Side-chain swaps in a minibinder against a bacterial heme-binding protein

The target was a bacterial heme-binding protein: MRFLTSSTLALLLMTTSHSYAESRPFLTAADALNGLQGCYKMAEKNGWNLAITIIDRGANTVSSLRMDNALSAASTGAELKAQTALAWGSSTSRVAEIVKKKPEFNQFPGLLPIAGGEPITAPDGTLIGAVGVAGGLTLHDQECAKAAVAAMQ

The starting minibinder was: MEEYRRLVKEMERIIDEAEEKGLSPEEIVERLEELRKKLEKAVEKDPDSSPLLRLREFIKLLIKGAEKLSAKALKVIVDAAIEVHERALSQ

Here is the predicted structure of the unmutated complex.
């Protein structure tokens, strides 16, 4: 009887080891570098001059890049789009659709509801950060932000 | 998730009361700061909760907004944020 209970316990321990709470990853520096590279390569190929900001789930900048010919205002825009995507948990193009024609949002601080911000999620859907891109047409900013996210996966 | 929904309801209640009773910006900020502190404690207990993390970042912005926006404006903003956050939960 004692040996049967020991074997049963070992099987239970083996099955529970797949259920670690640590399955919710965080954004690493390596991820953030890969994200910069993904957008940067796309922007270079297309002749876009963009700023890119990648923040973690606490809204701390992990990486940023301003391309040589991007205006400094693009850096501020990228930061605001990243913060918007993080705080709203959605692409900033989606936030733009929801707040469309609501003048109450005109003075709401820290909101830039314009395409170019994308949330970063782990494979299990956990929010781990956000990307913001600015300096080009908003469609191009959005495509670059998506390329940055894709490069992290 | 139960804690996230409680804190969202509390946020809504603060804004609804602010509109109904005409609370001053200072009173609204004070109540939202109390909520932010509860939310920080909730995040400490569940640091990987995406709903709690999103709400924490939103509450920080809402407090800044409360310094200069009317309670009516804040309600429009809160209602929109809840819609966005609820859609993110369903993805």
């Amino acid at each position: 009887m004692r040996f049967l209970t020991s074997s049963t316990l070992a099987l239970l321990l083996m099955t529970t080891s797949h259920s670690y709470a640590e399955s919710r990853p965080f954004l690493t520096a390596a991820d953030a570098l890969n994200g910069l590279q993904g957008c940067y390569k796309m922007a270079e190929k297309n002749g876009w001059n963009l700023a890119i900001t990648i923040i973690d789930r606490g809204a701390n900048t992990v990486s940023s890049l301003r391309m040589d010919n991007a205006l400094s205002a693009a850096s501020t825009g990228a930061e605001l789009k990243a913060q918007t995507a993080l705080a709203w948990g959605s692409s900033t193009s989606r936030v733009a659709e929801i707040v469309k024609k609501k003048p109450e949002f005109n003075q709401f601080p820290g909101l830039l509801p314009i395409a170019g911000g994308e949330p970063i999620t782990a494979p299990d859907g956990t929010l781990i950060g956000a990307v913001g891109v600015a300096g080009g047409l908003t469609l191009h900013d959005q495509e670059c932000a998506k390329a940055a996210v894709a490069a992290m996966q | 998730m139960e804690e996230y929904r409680r804190l969202v309801k509390e946020m809504e209640r603060i804004i609804d009361e602010a509109e109904e009773k005409g609370l001053s910006p200072e009173e609204i900020v004070e109540r939202l700061e109390e909520l932010r502190k509860k939310l920080e404690k909730a995040v400490e207990k569940d640091p990987d909760s995406s709903p709690l993390l999103r709400l924490r970042e939103f509450i920080k912005l809402l407090i800044k907004g409360a310094e200069k926006l009317s309670a009516k404006a804040l309600k429009v903003i809160v209602d929109a944020a809840i819609e966005v956050h609820e859609r993110a939960l369903s993805q």

All structures and outcomes described here were computed, and none was measured in an experiment.

The first variant, F58V+A73N, was predicted to destabilize the complex. In the starting binder, Phe58 on helix 3 lay against the target's Trp88 and Phe108, and Ala73 on helix 4 met the target's Glu104. The variant could not be placed reliably, so its contacts were unknown. Valine may have been too short to reach both aromatic rings, though the asparagine could also have been responsible.

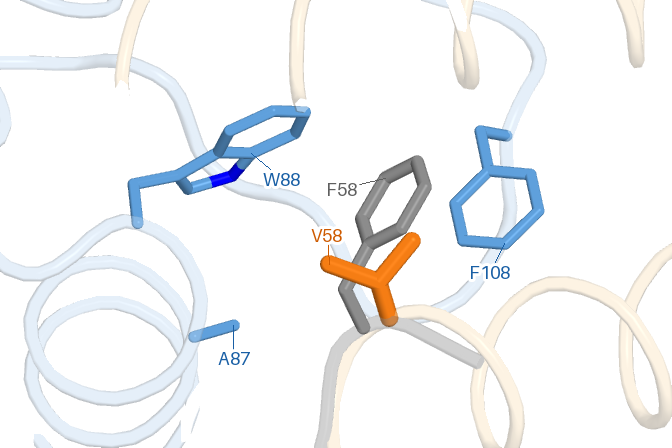
F58V beside target Ala87, Trp88 and Phe108, with the old side chain gray, the new one orange and target residues blue. Here and below, any dashes link polar atoms that lie close in one sampled model; the description keeps to bonds found in a majority of the models.

R54F+R87A was predicted to bind more loosely than the running best, still the starting design. Binder Arg54 on helix 3 had touched target Gly89 and Leu127, while binder Arg87 on helix 4 had rested on target Ile98 and the like-charged Arg94. Any relief from removing that repulsion was apparently outweighed, but no dependable structure emerged to show how.

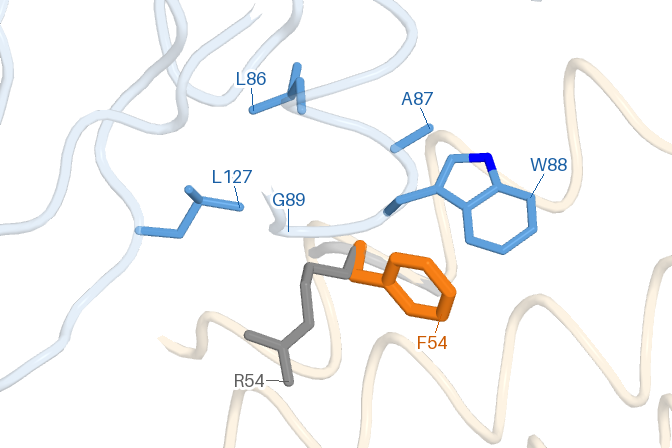
R54F among target Leu86, Ala87, Gly89 and Leu127.

Introducing L61W+K64Y brought a decline in predicted binding. These helix 3 positions had covered a target loop, with binder Leu61 on its Phe108 and binder Lys64 on its Pro109. Two bulky rings may have crowded the loop, although the variant's position was too uncertain to confirm it.

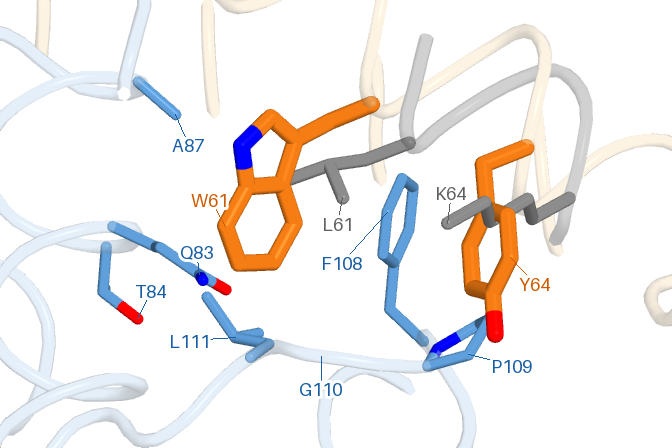
L61W+K64Y near target Phe108, Pro109 and Leu111.

Given L61F+R87Q, the binder was expected to bind worse. The swaps replaced the leucine facing target Phe108 and the arginine facing target Arg94 and Ile98, and no clear binding mode was found. Both aromatic replacements of binder Leu61 had now fared poorly, which suggested limited room there, but neither had been tested alone.

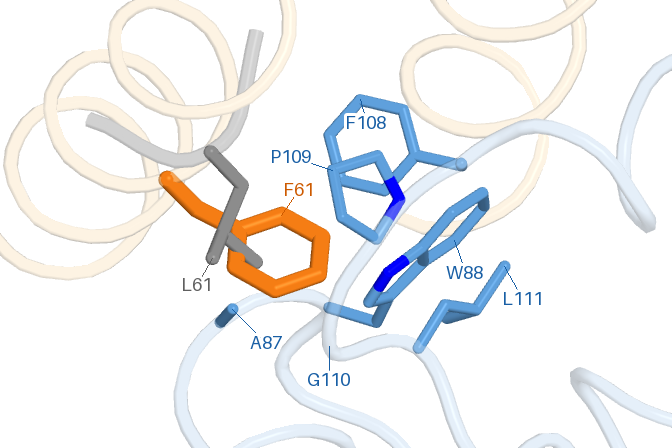
L61F near target Trp88, Phe108 and Pro109.

The K68I+A73L+A88L variant was compared with the running best, and its modelled binding was judged worse. Binder Lys68 on helix 3 had met target Gln107. On helix 4, binder Ala73 had met target Glu104, and binder Ala88 had grazed target Gly89. Greasy side chains may have suited the polar glutamine and glutamate poorly, but the new contacts could not be established. The starting design stayed.

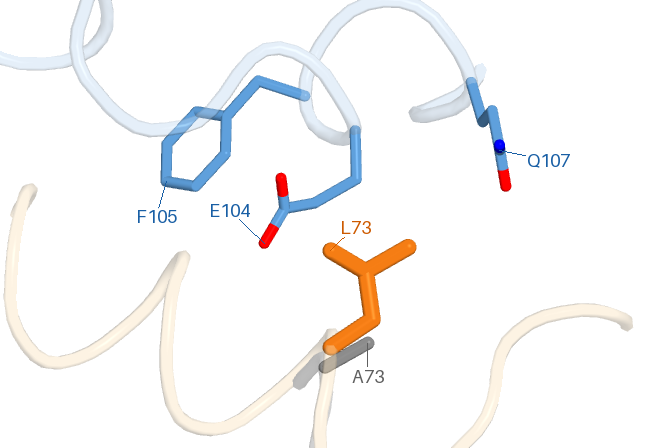
A73L beside target Glu104, Phe105 and Gln107.

D48L+R54A was predicted to stabilize the complex and became the running best. Asp48, in the binder loop before helix 3, had touched target Arg24 and formed a salt bridge with target Arg57, whereas the leucine lay against target Pro25 and Thr126. Binder Ala54 only brushed the surface where arginine had been, and binder Phe58 gained contact with target Ala87. Exposed salt bridges often contribute little because water competes for both charges, and withdrawing an arginine from beside target Leu127 may have helped. The two effects could not be separated.

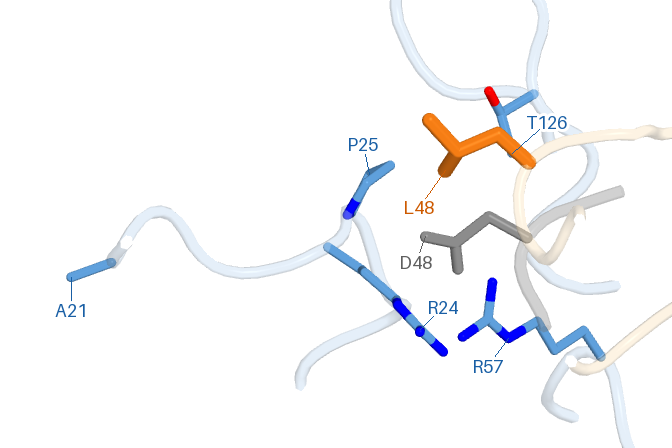
D48L near target Arg24, Pro25, Arg57 and Thr126.

E57H+A81S came out as probably looser than the running best in the prediction and was dropped. Binder Glu57 on helix 3 had lain against target Gly58, Leu86 and Ala87, and binder Ala81 on helix 4 against target Trp88. Without a trustworthy structure for the variant, the contacts did not explain the loss.

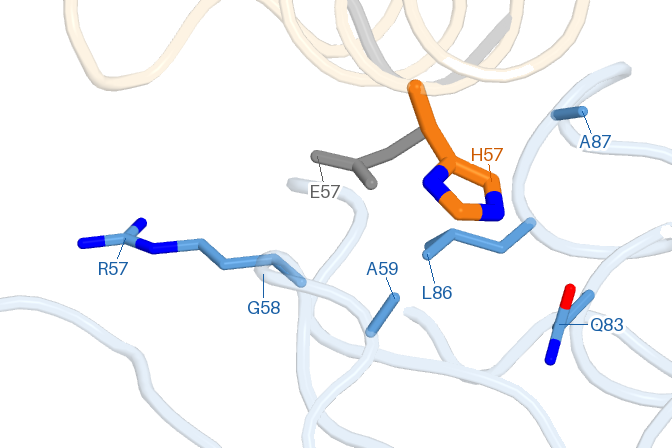
E57H among target Gly58, Gln83, Leu86 and Ala87.

Introducing S49N+A54I+E57H improved predicted binding, and all three swaps were kept. Binder Ile54 settled onto target Leu86, Ala87 and Leu127, a nonpolar patch that alanine had hardly reached. Binder His57 still met target Leu86 and Ala87, added target Ala59 and Gln83, and hydrogen-bonded to the Gln83 backbone. In the binder loop, Asn49 skimmed target Arg24 where serine had made no lasting contact. Nearby, binder Asp46 gained a salt bridge to that arginine, and the backbone of binder Leu48 took over a hydrogen bond to target Arg57 from its neighbour Pro47. Since E57H had also appeared in a losing variant, its value may have depended on the accompanying swaps.

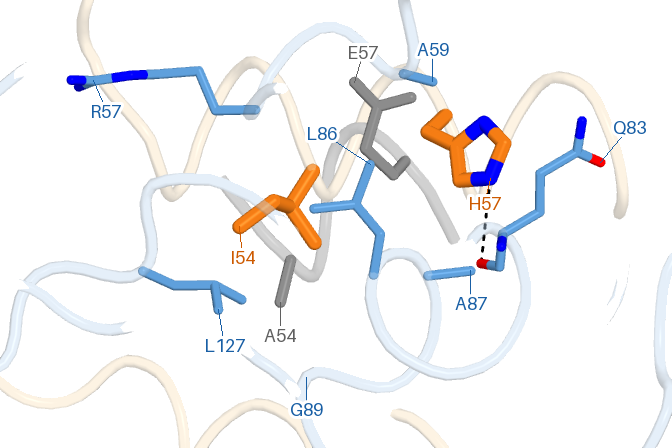
A54I+E57H beside target Ala59, Gln83, Leu86, Ala87 and Leu127.

With A81S+H85R on helix 4, the binder was expected to bind better, and the pair was carried forward. Binder Ser81 lay against target Trp88 as alanine had. Binder Arg85 kept the histidine's hydrogen bond to the backbone of target Ala87 but lost its contact with target Trp88. These contacts offered no clear reason for the gain, although the result showed that serine at 81 was acceptable in this setting.

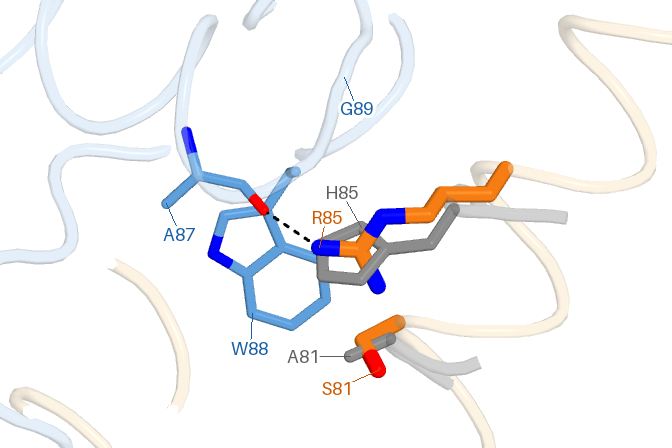
A81S+H85R beside target Ala87, Trp88 and Gly89.

Set against the running best, E44D+A80Y was judged better in computed binding and replaced it. Binder position 44 on helix 2 made no steady contact with the target before or after. On helix 4, binder Ala80 had scarcely reached target Trp88, Ile98 and Phe105, while the tyrosine pressed against all of them and target Lys102. The ring plausibly filled a largely hydrophobic space, making it the likelier contributor, even though binder Val84 lost its contacts with target Trp88 and Ile98.

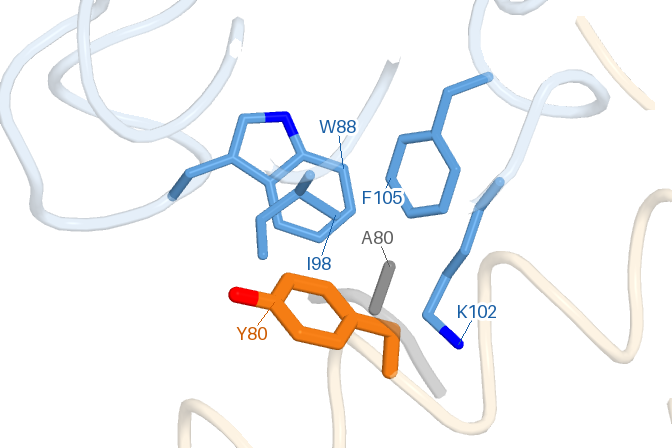
A80Y among target Trp88, Ile98, Lys102 and Phe105.

I15V alone was predicted to stabilize the complex and was retained. Neither side chain at this helix 1 position engaged the target. Elsewhere, binder Ser70 gained hydrogen bonds to target Gln107, while binder Lys64, Leu69 and Val76 lost contact with target Pro109, Phe108 and Lys102, respectively. Removing a methyl group may have let the helices settle differently, but any such effect was indirect.

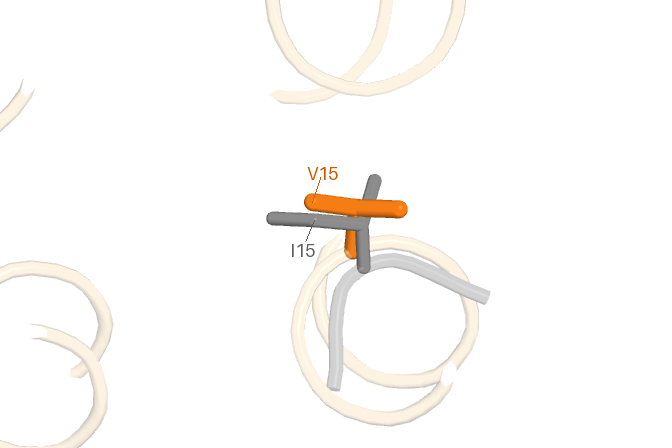
I15V in the binder, with no target residue close enough to be drawn.

L48D+L74K+Y80A was predicted to be far looser than the running best. Binder Leu48 had by then lain against target Arg24, Phe26 and Arg57, and binder Tyr80 had covered the patch around target Ile98 and Phe105. Binder Leu74 on helix 4 had no regular target partner, so a lysine there may have disturbed the binder's own fold. The variant had no reliable placement, and the loss of hydrophobic bulk at any of these sites could have contributed.

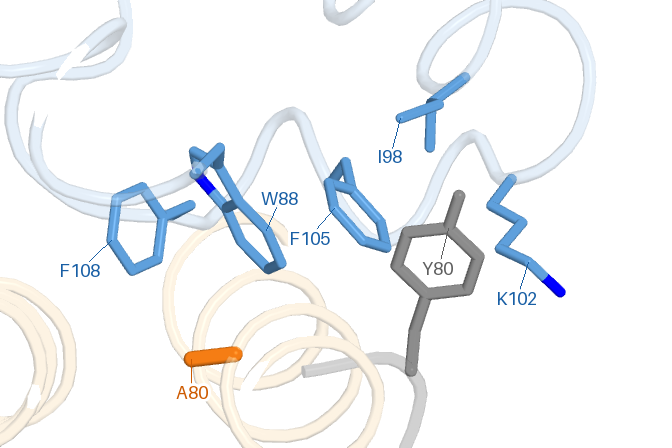
Y80A, laid onto the earlier design's pose, near target Trp88, Ile98, Lys102 and Phe105.

Introducing S70H+I77F caused a large decline in predicted binding. In the binder loop before helix 4, His70 lost the hydrogen bonds that serine had made with target Gln107. On helix 4, binder Phe77 kept the isoleucine's contacts with target Trp88, Phe105 and Phe108 but not Glu104, and binder Phe58 came away from target Phe108. The lost polar anchor and crowding among the rings were both plausible causes.

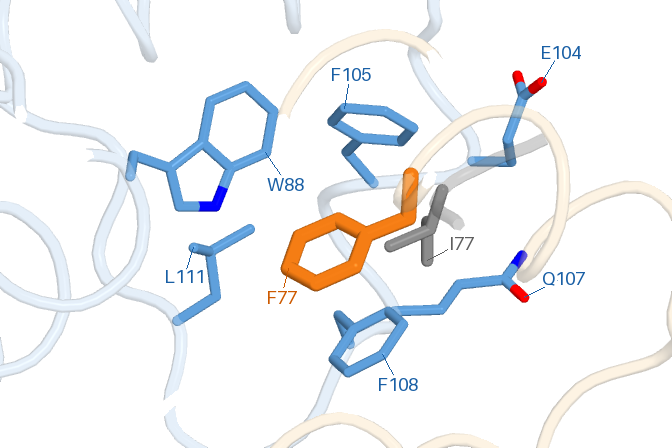
I77F among target Trp88, Glu104, Phe105 and Phe108.

Given L55P, the binder was expected to bind far worse. Neither residue at binder position 55 held a contact with the target, but the position lay within helix 3, and proline lacks the amide hydrogen that a helix needs. A distorted helix could explain why binder Leu48 lost its hold on target Phe26 and Arg57, with binder Asn49 and Ile54 meeting that arginine instead.

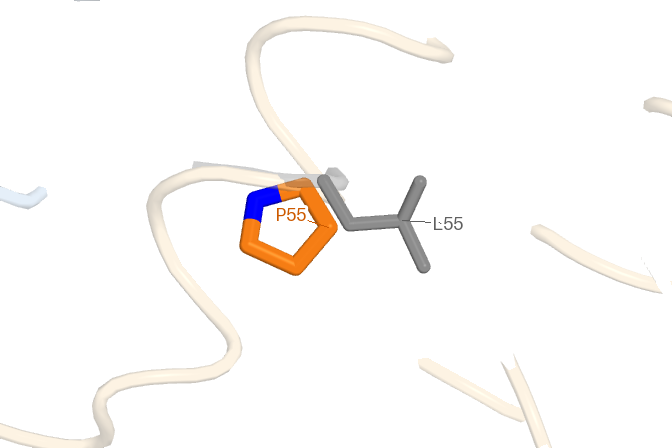
L55P in the binder, with no target residue near enough to be shown.

The L48D+I54R+S81A variant restored three starting residues, and its modelled binding was judged far worse than that of the running best. Binder Asp48 regained its salt bridge with target Arg57 but lacked the leucine's contact with target Phe26. Binder Arg54 touched target Leu127 but no longer Leu86, and binder Ala81 still met target Trp88. Binder His57 also lost its hydrogen bond to target Gln83. As with D48L+R54A, the result suggested that nonpolar side chains at 48 and 54 were worth more than the salt bridge. The running best remained the design that had gained I15V.

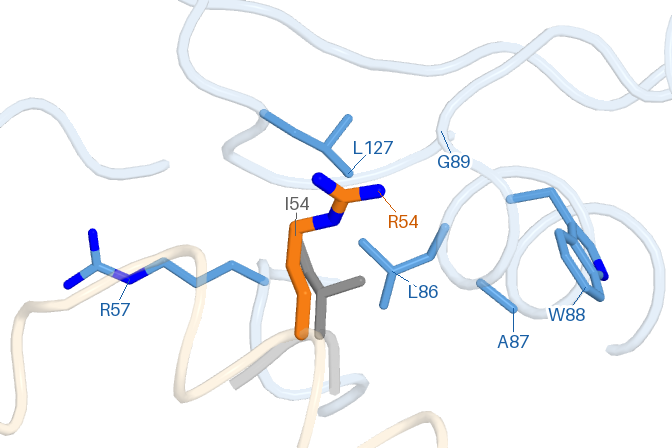
I54R near target Arg57, Leu86, Ala87 and Leu127.

R56L+S70Q+R85W was predicted to stabilize the complex and was kept. Binder Arg56 on helix 3 had grazed target Gly58, and the leucine made no lasting contact. Binder Gln70 preserved the hydrogen bonds to target Gln107. Binder Arg85 had by then lost steady contact with the target, and tryptophan restored the hydrogen bond to the backbone of target Ala87. Binder Ser81 also gained a hydrogen bond to target Trp88, although binder Ile77 and Tyr80 left that ring. The added hydrogen bonds may have helped, but no swap was isolated.

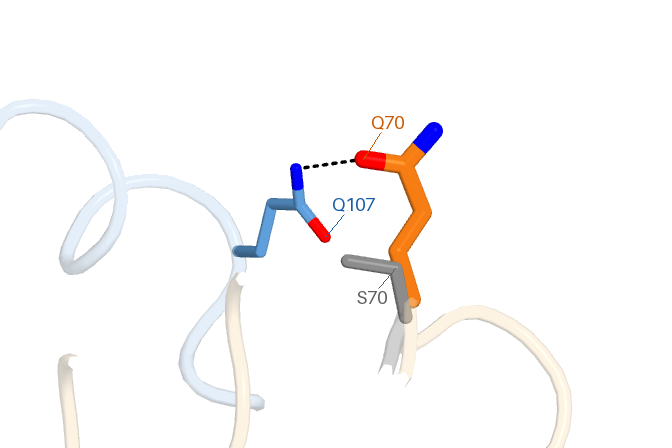
S70Q beside target Gln107.

That variant was the best overall, with a confidently modelled interface and far better predicted binding than the start: MEEYRRLVKEMERIVDEAEEKGLSPEEIVERLEELRKKLEKAVDKDPLNSPLLILLHFIKLLIKGAEKLQAKALKVIVDYSIEVWERALSQ

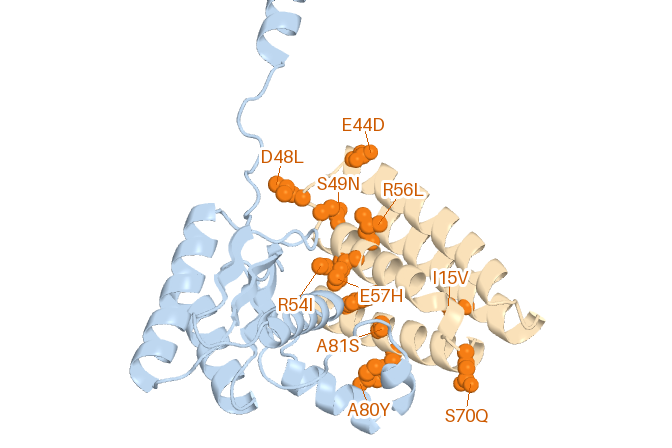
The whole final complex, with the target pale blue, the binder pale orange and side chains that differ from the start as orange spheres.

For this target, the predictions favored a hydrophobic face built from binder helices 3 and 4. Binder Phe58, Leu61, Ile77 and Val84 together covered target Trp88, Phe105 and Phe108, and a large aromatic at binder position 80 reached target Ile98, Lys102 and Phe105. Aliphatic side chains were preferred at binder position 54, against target Leu86 and Leu127, and at binder position 48, beside target Phe26. Around these, the favored design placed polar partners: His57 and Trp85 for the backbone of target Gln83 and Ala87, Ser81 for target Trp88, serine or glutamine at 70 for target Gln107, and Asp46 for target Arg24.

The predictions disfavored proline within helix 3. They also went against variants that returned charges to binder positions 48 and 54, shrank 58 or 80, enlarged 73, replaced Arg87, or put aromatic rings at 61 or 77. Those swaps all came in combinations, so each of these preferences remained an inference.